Designing a minibinder for a Campylobacter lipocalin-domain protein

A leucine near the start of a helix marks this site on the lipocalin/cytosolic fatty-acid binding domain-containing protein of Campylobacter blaseri, the target of a 68-residue minibinder.

Target sequence: MLSIFTCLRNSFLFGTLLVILGGCAINSDFEPKKSVKNFNIYEFSGSWYEIANLDENLDEKNIKINFSIDKKDNIKIVKNYMDSKNSIAKREYSAKIVNENNNTILEVFRFLGVKERFSIAKIDGYKYAMLYGGDKIHILSRTKTLPELMKVVYLNHAKKDGYDVSKIQMVIQE

Starting binder: DDDDDDARRKARRLLRKARKKFDRGGSMDPFDLVEDYDDVGKRTGGDPALYQAFIEAAAPELEELFPQ

Folding the sequences together gives this model.
Amino acid sequence: MLSIFTCLRNSFLFGTLLVILGGCAINSDFEPKKSVKNFNIYEFSGSWYEIANLDENLDEKNIKINFSIDKKDNIKIVKNYMDSKNSIAKREYSAKIVNENNNTILEVFRFLGVKERFSIAKIDGYKYAMLYGGDKIHILSRTKTLPELMKVVYLNHAKKDGYDVSKIQMVIQE
Amino acid sequence: DDDDDDARRKARRLLRKARKKFDRGGSMDPFDLVEDYDDVGKRTGGDPALYQAFIEAAAPELEELFPQ
Repeated sequence: MLSIFTCLRNSFLFGTLLVILGGCAINSDFEPKKSVKNFNIYEFSGSWYEIANLDENLDEKNIKINFSIDKKDNIKIVKNYMDSKNSIAKREYSAKIVNENNNTILEVFRFLGVKERFSIAKIDGYKYAMLYGGDKIHILSRTKTLPELMKVVYLNHAKKDGYDVSKIQMVIQE
Repeated sequence: DDDDDDARRKARRLLRKARKKFDRGGSMDPFDLVEDYDDVGKRTGGDPALYQAFIEAAAPELEELFPQ
């Protein structure tokens, strides 16, 4: 019998946590076609608001992510958000920058030694940024807003990189 | 559609007017242009066809200003 739904069945086993479906391609080549030149972690540091994302099961509000950098260039990430039950939540991670194939990669260390990798896809003036995490997208702004035309520019950029941007969601920022 | 063509002509006129105003202001900051275009787009928000046409006309210009 053909294992016609092996990917779907695997998704069903892991994918009630789900974005792992997109994660059938976590080893995928969803990488920026143009690398960000001269990425500066100190300019990137500080607070960012997540304005939009491509992440089908994310139902988080008020996402604010702080990047801080110690004297040895170790990166600490503090994510504050409101979860799907309207409870305030906080997650902390350590991270480092890795450069591969002319791409800047943010490696985020999770519990139990799990690593998550985010490509720096676009940065404009360190006011707006876009990160790719496998089949997921995160669009960040220094403020709780993103000009509509900049959103269009960013989504067109992601579309050229192979993403299906029709499923982009706006994050509620109160 | 005649309404769509009308909206595209209006959108291009709005874009040219906004760009001329920006150029007269002397700013070289592309984020100032983004703000000016965003303001124009908000004024068209009650007319979906005009809004869409304005976005379509403005976005390629901004893509050239923000290449990476």

That leucine is target Leu149, and the binder's second and third helices initially surround it with Tyr37, Ile55, Ala58 and Leu62. All structures and outcomes here are computed, not measured in an experiment. Each trial mutates the parent sequence, meaning the best design so far.

Problem: Say whether D38Q+Q68N raises predicted binding.

Solution: It does, and both mutations enter the parent sequence. In helix 2, Asp38 hydrogen-bonds to the backbone of target Glu148, whereas Gln38 bonds to that of Leu149 and rests against it. At the binder's tail, Gln68 meets only target Val36, while Asn68 adds contact with Lys122 and bonds to the target backbone at Lys34, Lys37, Ala121 and Ile123. Either mutation could supply the gain.

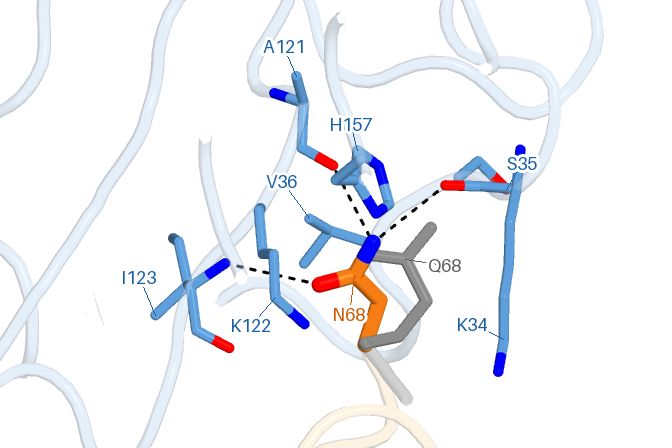
Q68N near target Lys34, Val36 and Lys122, with the old side chain gray, the new one orange and target residues blue. Each close-up shows one of several predicted models, with close polar atoms joined by dashes; a bond that most other predictions lack is treated as absent in the text.

Problem: Does I55T+A57I+E64R represent an improvement in predicted binding?

Solution: No, a large regression. In helix 3, Ile55 lies against target Leu149 and Val152, but the smaller, polar threonine reaches only Leu149. Binder Glu63 also loses its hydrogen bond to target Asn156. Positions 57 and 64 make no lasting contact, so reduced hydrophobic cover at 55 is a plausible cause.

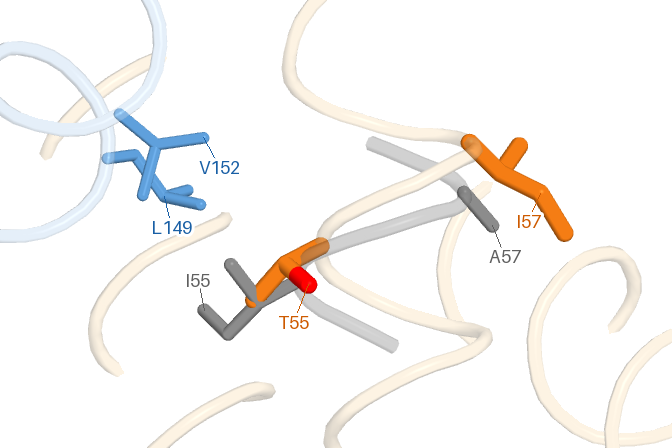
I55T+A57I with target Leu149 and Val152.

Problem: Does F31Y+A58S reduce how well the binder holds onto the target?

Solution: Yes, the predicted hold is greatly reduced. Phe31 in helix 2 nestles against target Asp124, Gly125, Lys127 and Tyr128, while Ala58 in helix 3 grazes target Leu149. Each mutation adds a hydroxyl that may be costly to bury, but the variant cannot be placed reliably, so its contacts are unknown.

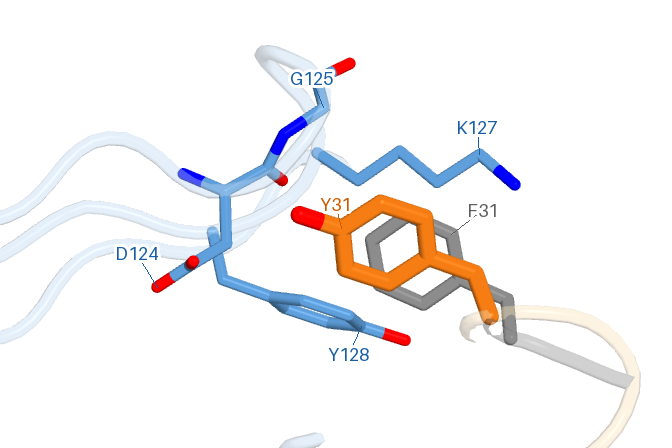
F31Y with target Asp124, Gly125, Lys127 and Tyr128.

Problem: Would Q38S+L62H hurt the binder's grip?

Solution: Yes, it is predicted to weaken binding sharply. The short Ser38 gives up glutamine's contacts with target Pro147 and Leu149. In helix 3, His62 meets target Met150 and Val153, where leucine meets Leu149. Both mutations withdraw from Leu149, which may explain the loss.

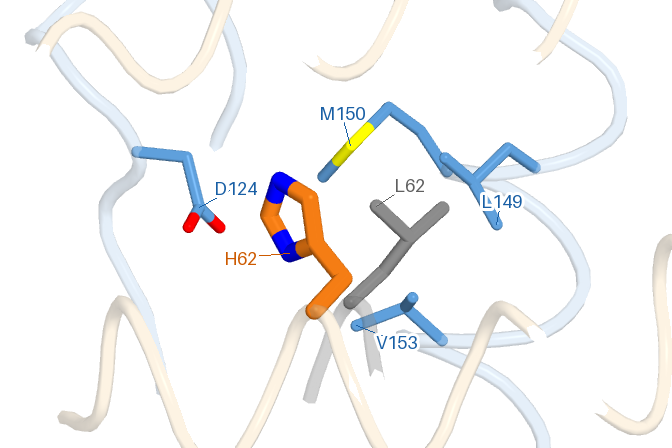
L62H with target Leu149, Met150 and Val153.

Problem: Were the binder to carry E63H+N68Y, how would it fare against the parent sequence?

Solution: Likely far worse. Glu63 in helix 3 touches target Val153, hydrogen-bonds to Asn156 and forms a salt bridge with Lys160. Histidine lacks the negative charge for that bridge, and tyrosine may be too bulky for the place of binder Asn68. With no dependable model of this complex, both reasons are inferences.

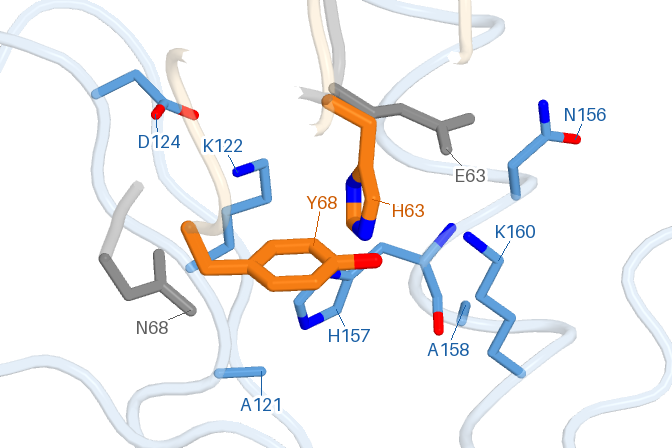
E63H+N68Y overlaid on the parent's pose, with target Lys122, Asn156 and Lys160.

Problem: Would you expect Y51A+E56D to help the binder engage the target?

Solution: Yes, it is predicted to help, and both helix 3 mutations carry forward. Tyr51 only brushes target Glu148, and Ala51 has no lasting contact, nor does either residue at 56. Binder Ala58 settles against target Leu149, but the contacts do not clearly explain the gain.

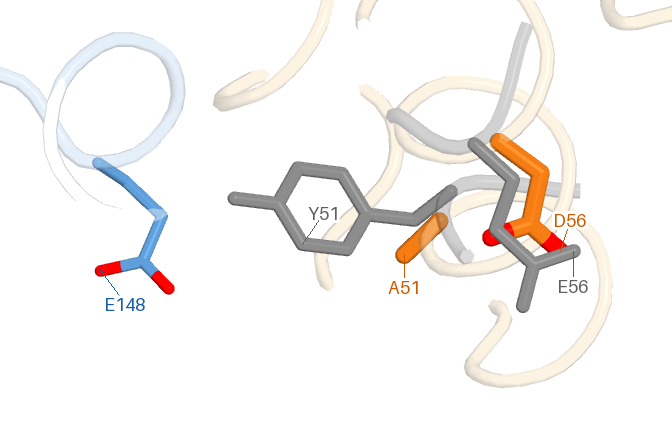
Y51A+E56D with target Glu148.

Problem: Say whether Q38L+E63L raises predicted binding.

Solution: It doesn't; it lowers it steeply. Leucine side chains cannot reproduce the bond from binder Gln38 to the target backbone, or those from Glu63 to target Asn156 and Lys160. Losing these polar links is a likely cause, although the variant's placement is too uncertain to inspect.

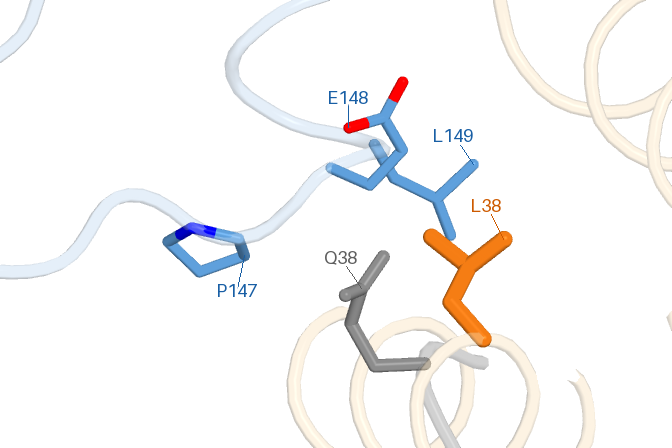
Q38L overlaid on the parent's pose, with target Pro147, Glu148 and Leu149.

Problem: Is F31K+Q38A+F66D an improvement in predicted binding?

Solution: No, a severe regression. Phe66, in the binder's tail, lies against target Asp124 and Met150 and bonds through its backbone to Lys122. The variant replaces this ring and Phe31 with charged groups while removing the Gln38 amide. No trustworthy bound arrangement emerges, and no single mutation can take the blame.

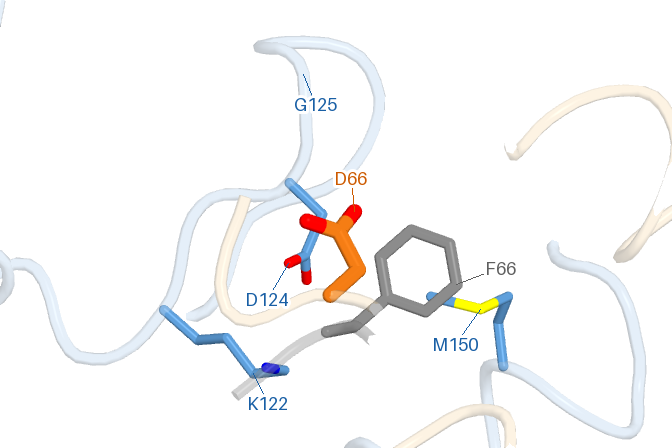
F66D overlaid on the parent's pose, with target Lys122, Asp124 and Met150.

Problem: Does E63Y+P67R loosen the binder's hold?

Solution: Yes, the modelled hold is much weaker. Tyr63 leans on target His157 and abandons glutamate's contacts with Val153, Asn156 and Lys160. In the tail, Arg67 loses proline's faint touch on target Lys122 and His157. The missing salt bridge and hydrogen bond are plausible causes, consistent with the other replacements of Glu63.

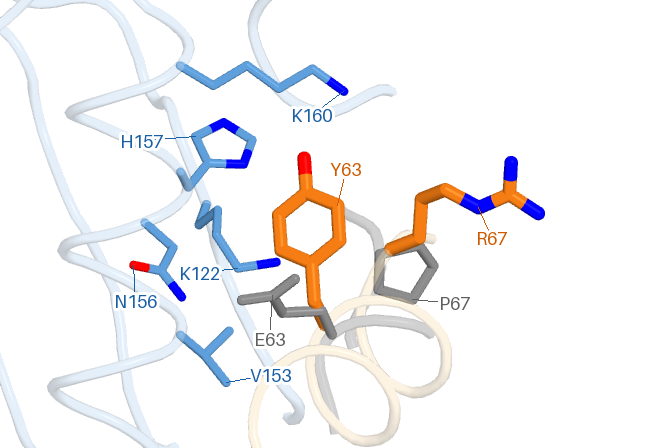
E63Y+P67R with target Lys122, Asn156, His157 and Lys160.

Problem: Would Q38N+N68D hurt the grip on the target?

Solution: Yes, predicted binding falls a long way. Asn38 bonds to the backbone of target Glu148 and Leu149 but no longer packs against them, and binder Ile55 also loses Leu149. Asn68, which only skims the target in this parent sequence, becomes an aspartate that pairs with target Lys122 and touches His157. The new salt bridge apparently cannot offset the other changes.

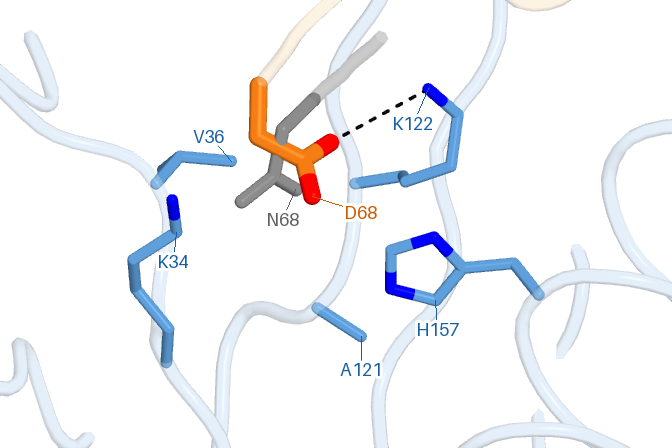
N68D with target Val36, Lys122 and His157.

Problem: With L62W+N68D, how would the binder fare relative to the parent sequence?

Solution: Likely much worse. Trp62 keeps target Leu149 and adds Met150, Val153 and a hydrogen bond to Asp124, while Asp68 again pairs with target Lys122. However, binder Gln38 loses its packing and backbone bond at target Glu148 and Leu149. The large ring may push helix 2 out of place, though N68D could also contribute.

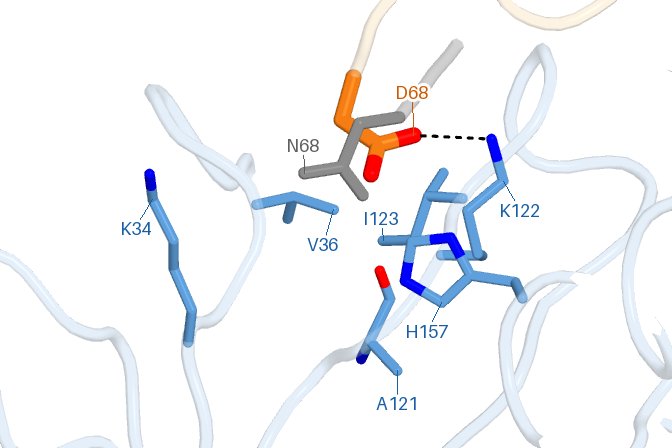
N68D with target Val36, Lys122 and Ile123.

Problem: Would you expect D3A+G41L+A49I to help engagement?

Solution: Yes, it is expected to help, and all three join the parent sequence. Gly41 in helix 2 offers no side chain, whereas Leu41 reaches target Glu148 and Leu149. Positions 3 in helix 1 and 49 in helix 3 stay off the interface. Extra hydrophobic cover is the simplest explanation, although G41L is not tested alone.

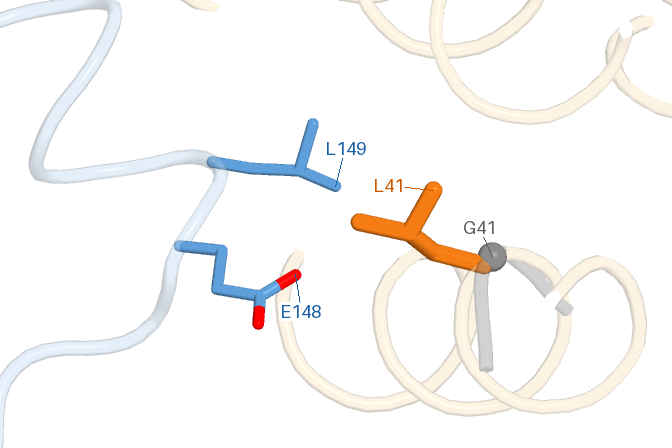
G41L with target Glu148 and Leu149.

Problem: Say whether E35A+R43G+E64R raises predicted binding.

Solution: It doesn't; computed binding is flat, and the parent sequence stays. Positions 35 and 43 in helix 2 and 64 in helix 3 have no persistent target contact before or after, which suggests that their charges matter little here.

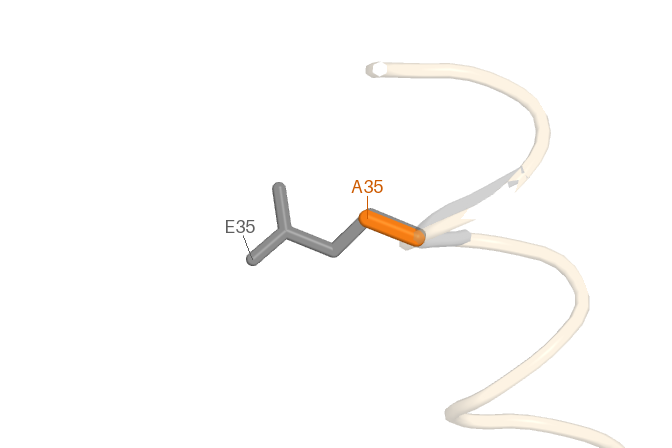
E35A, with no target residue near enough to draw.

Problem: Does K21A+K42A represent an improvement?

Solution: No; predicted binding is neither better nor worse. These positions, in helices 1 and 2, are off the interface as lysine or alanine. Elsewhere, binder Asn68 gains target Val36 and binder Val34 loses target Pro147, with no apparent net effect.

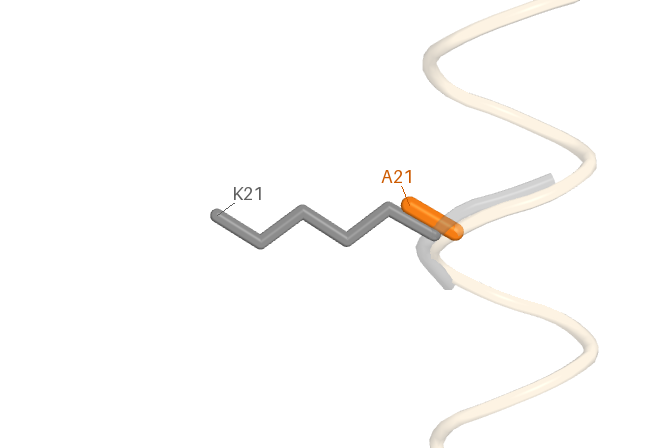
K21A, with no target residue close enough to show.

Problem: Does F54Y+N68V reduce the binder's hold?

Solution: Yes, the predicted hold is reduced. Tyr54 in helix 3 gains only a glancing contact with target Leu149. Val68 loses the bond from the Asn68 backbone to target Lys122 and merely skims target residues 34 to 37. Binder Phe31, Gln38 and Glu63 also shed contacts, suggesting a wider disturbance.

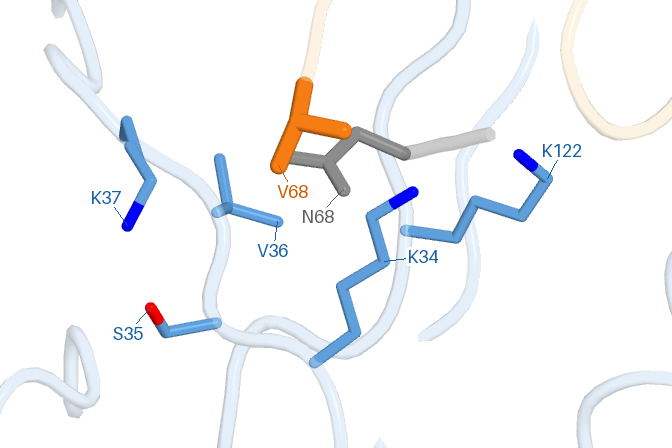
N68V with target Lys34, Ser35, Val36, Lys37 and Lys122.

Problem: Would K20R+F22Y+P67A hurt the binder's grip?

Solution: No, binding is predicted to hold steady, and the parent sequence is kept. The conservative helix 1 mutations at 20 and 22 lie outside the interface. Ala67 grazes target Lys122 much as proline does, so the ring seems dispensable.

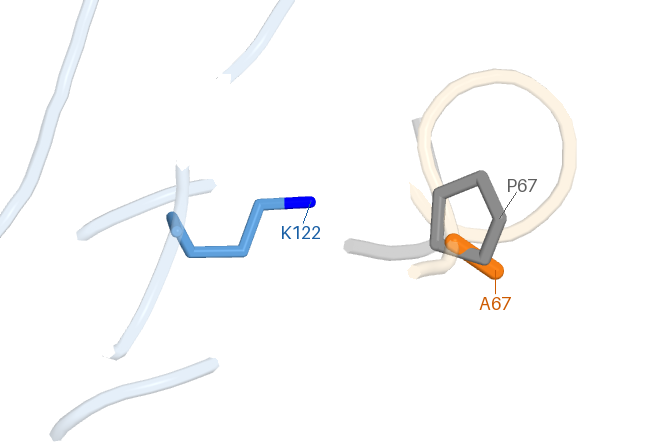
P67A with target Lys122.

Problem: Were the binder to carry F31E+Y37Q, how would it fare?

Solution: Likely far worse than the parent sequence. Helix 2 loses the rings that cover target Leu149 and the patch around Asp124, and no reliable complex is predicted. Lost packing may be responsible, perhaps along with repulsion between binder Glu31 and target Asp124.

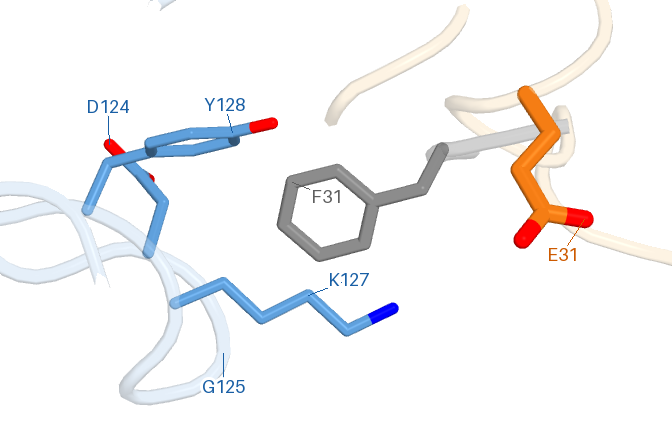
F31E overlaid on the parent's pose, with target Asp124, Gly125, Lys127 and Tyr128.

The best design carries D3A+D38Q+G41L+A49I+Y51A+E56D+Q68N. It is predicted to bind far better than the start, with a confidently modelled interface.

Final binder: DDADDDARRKARRLLRKARKKFDRGGSMDPFDLVEDYQDVLKRTGGDPILAQAFIDAAAPELEELFPN

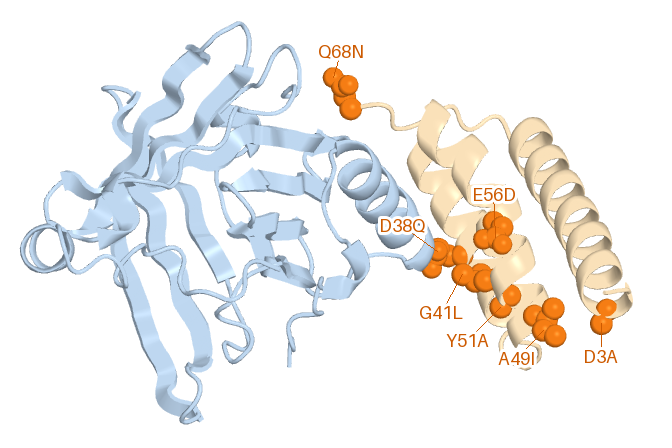
The final complex, with the target pale blue, the binder pale orange and side chains that differ from the start as orange spheres.

The predictions favor a hydrophobic collar around target Leu149, built from binder Tyr37, Leu41, Ile55 and Leu62. Binder Val34 covers target Pro147 and Met150, and phenylalanines at 31 and 66 cover the region around target Asp124. The favored polar anchors are glutamine at 38, which both packs and bonds at the start of the target helix, and glutamate at 63, facing target Asn156 and Lys160. Asparagine is preferred at 68, although its contacts vary between models.

Because every trial combines mutations, lessons about single positions remain inferences. The predictions tolerate several changes away from the interface, but argue against replacing the phenylalanines at 31 and 66, shortening Gln38 or Ile55, removing the charge at 63, or putting a ring at 62. They favor adding contact near target Leu149 while keeping the polar anchors in place.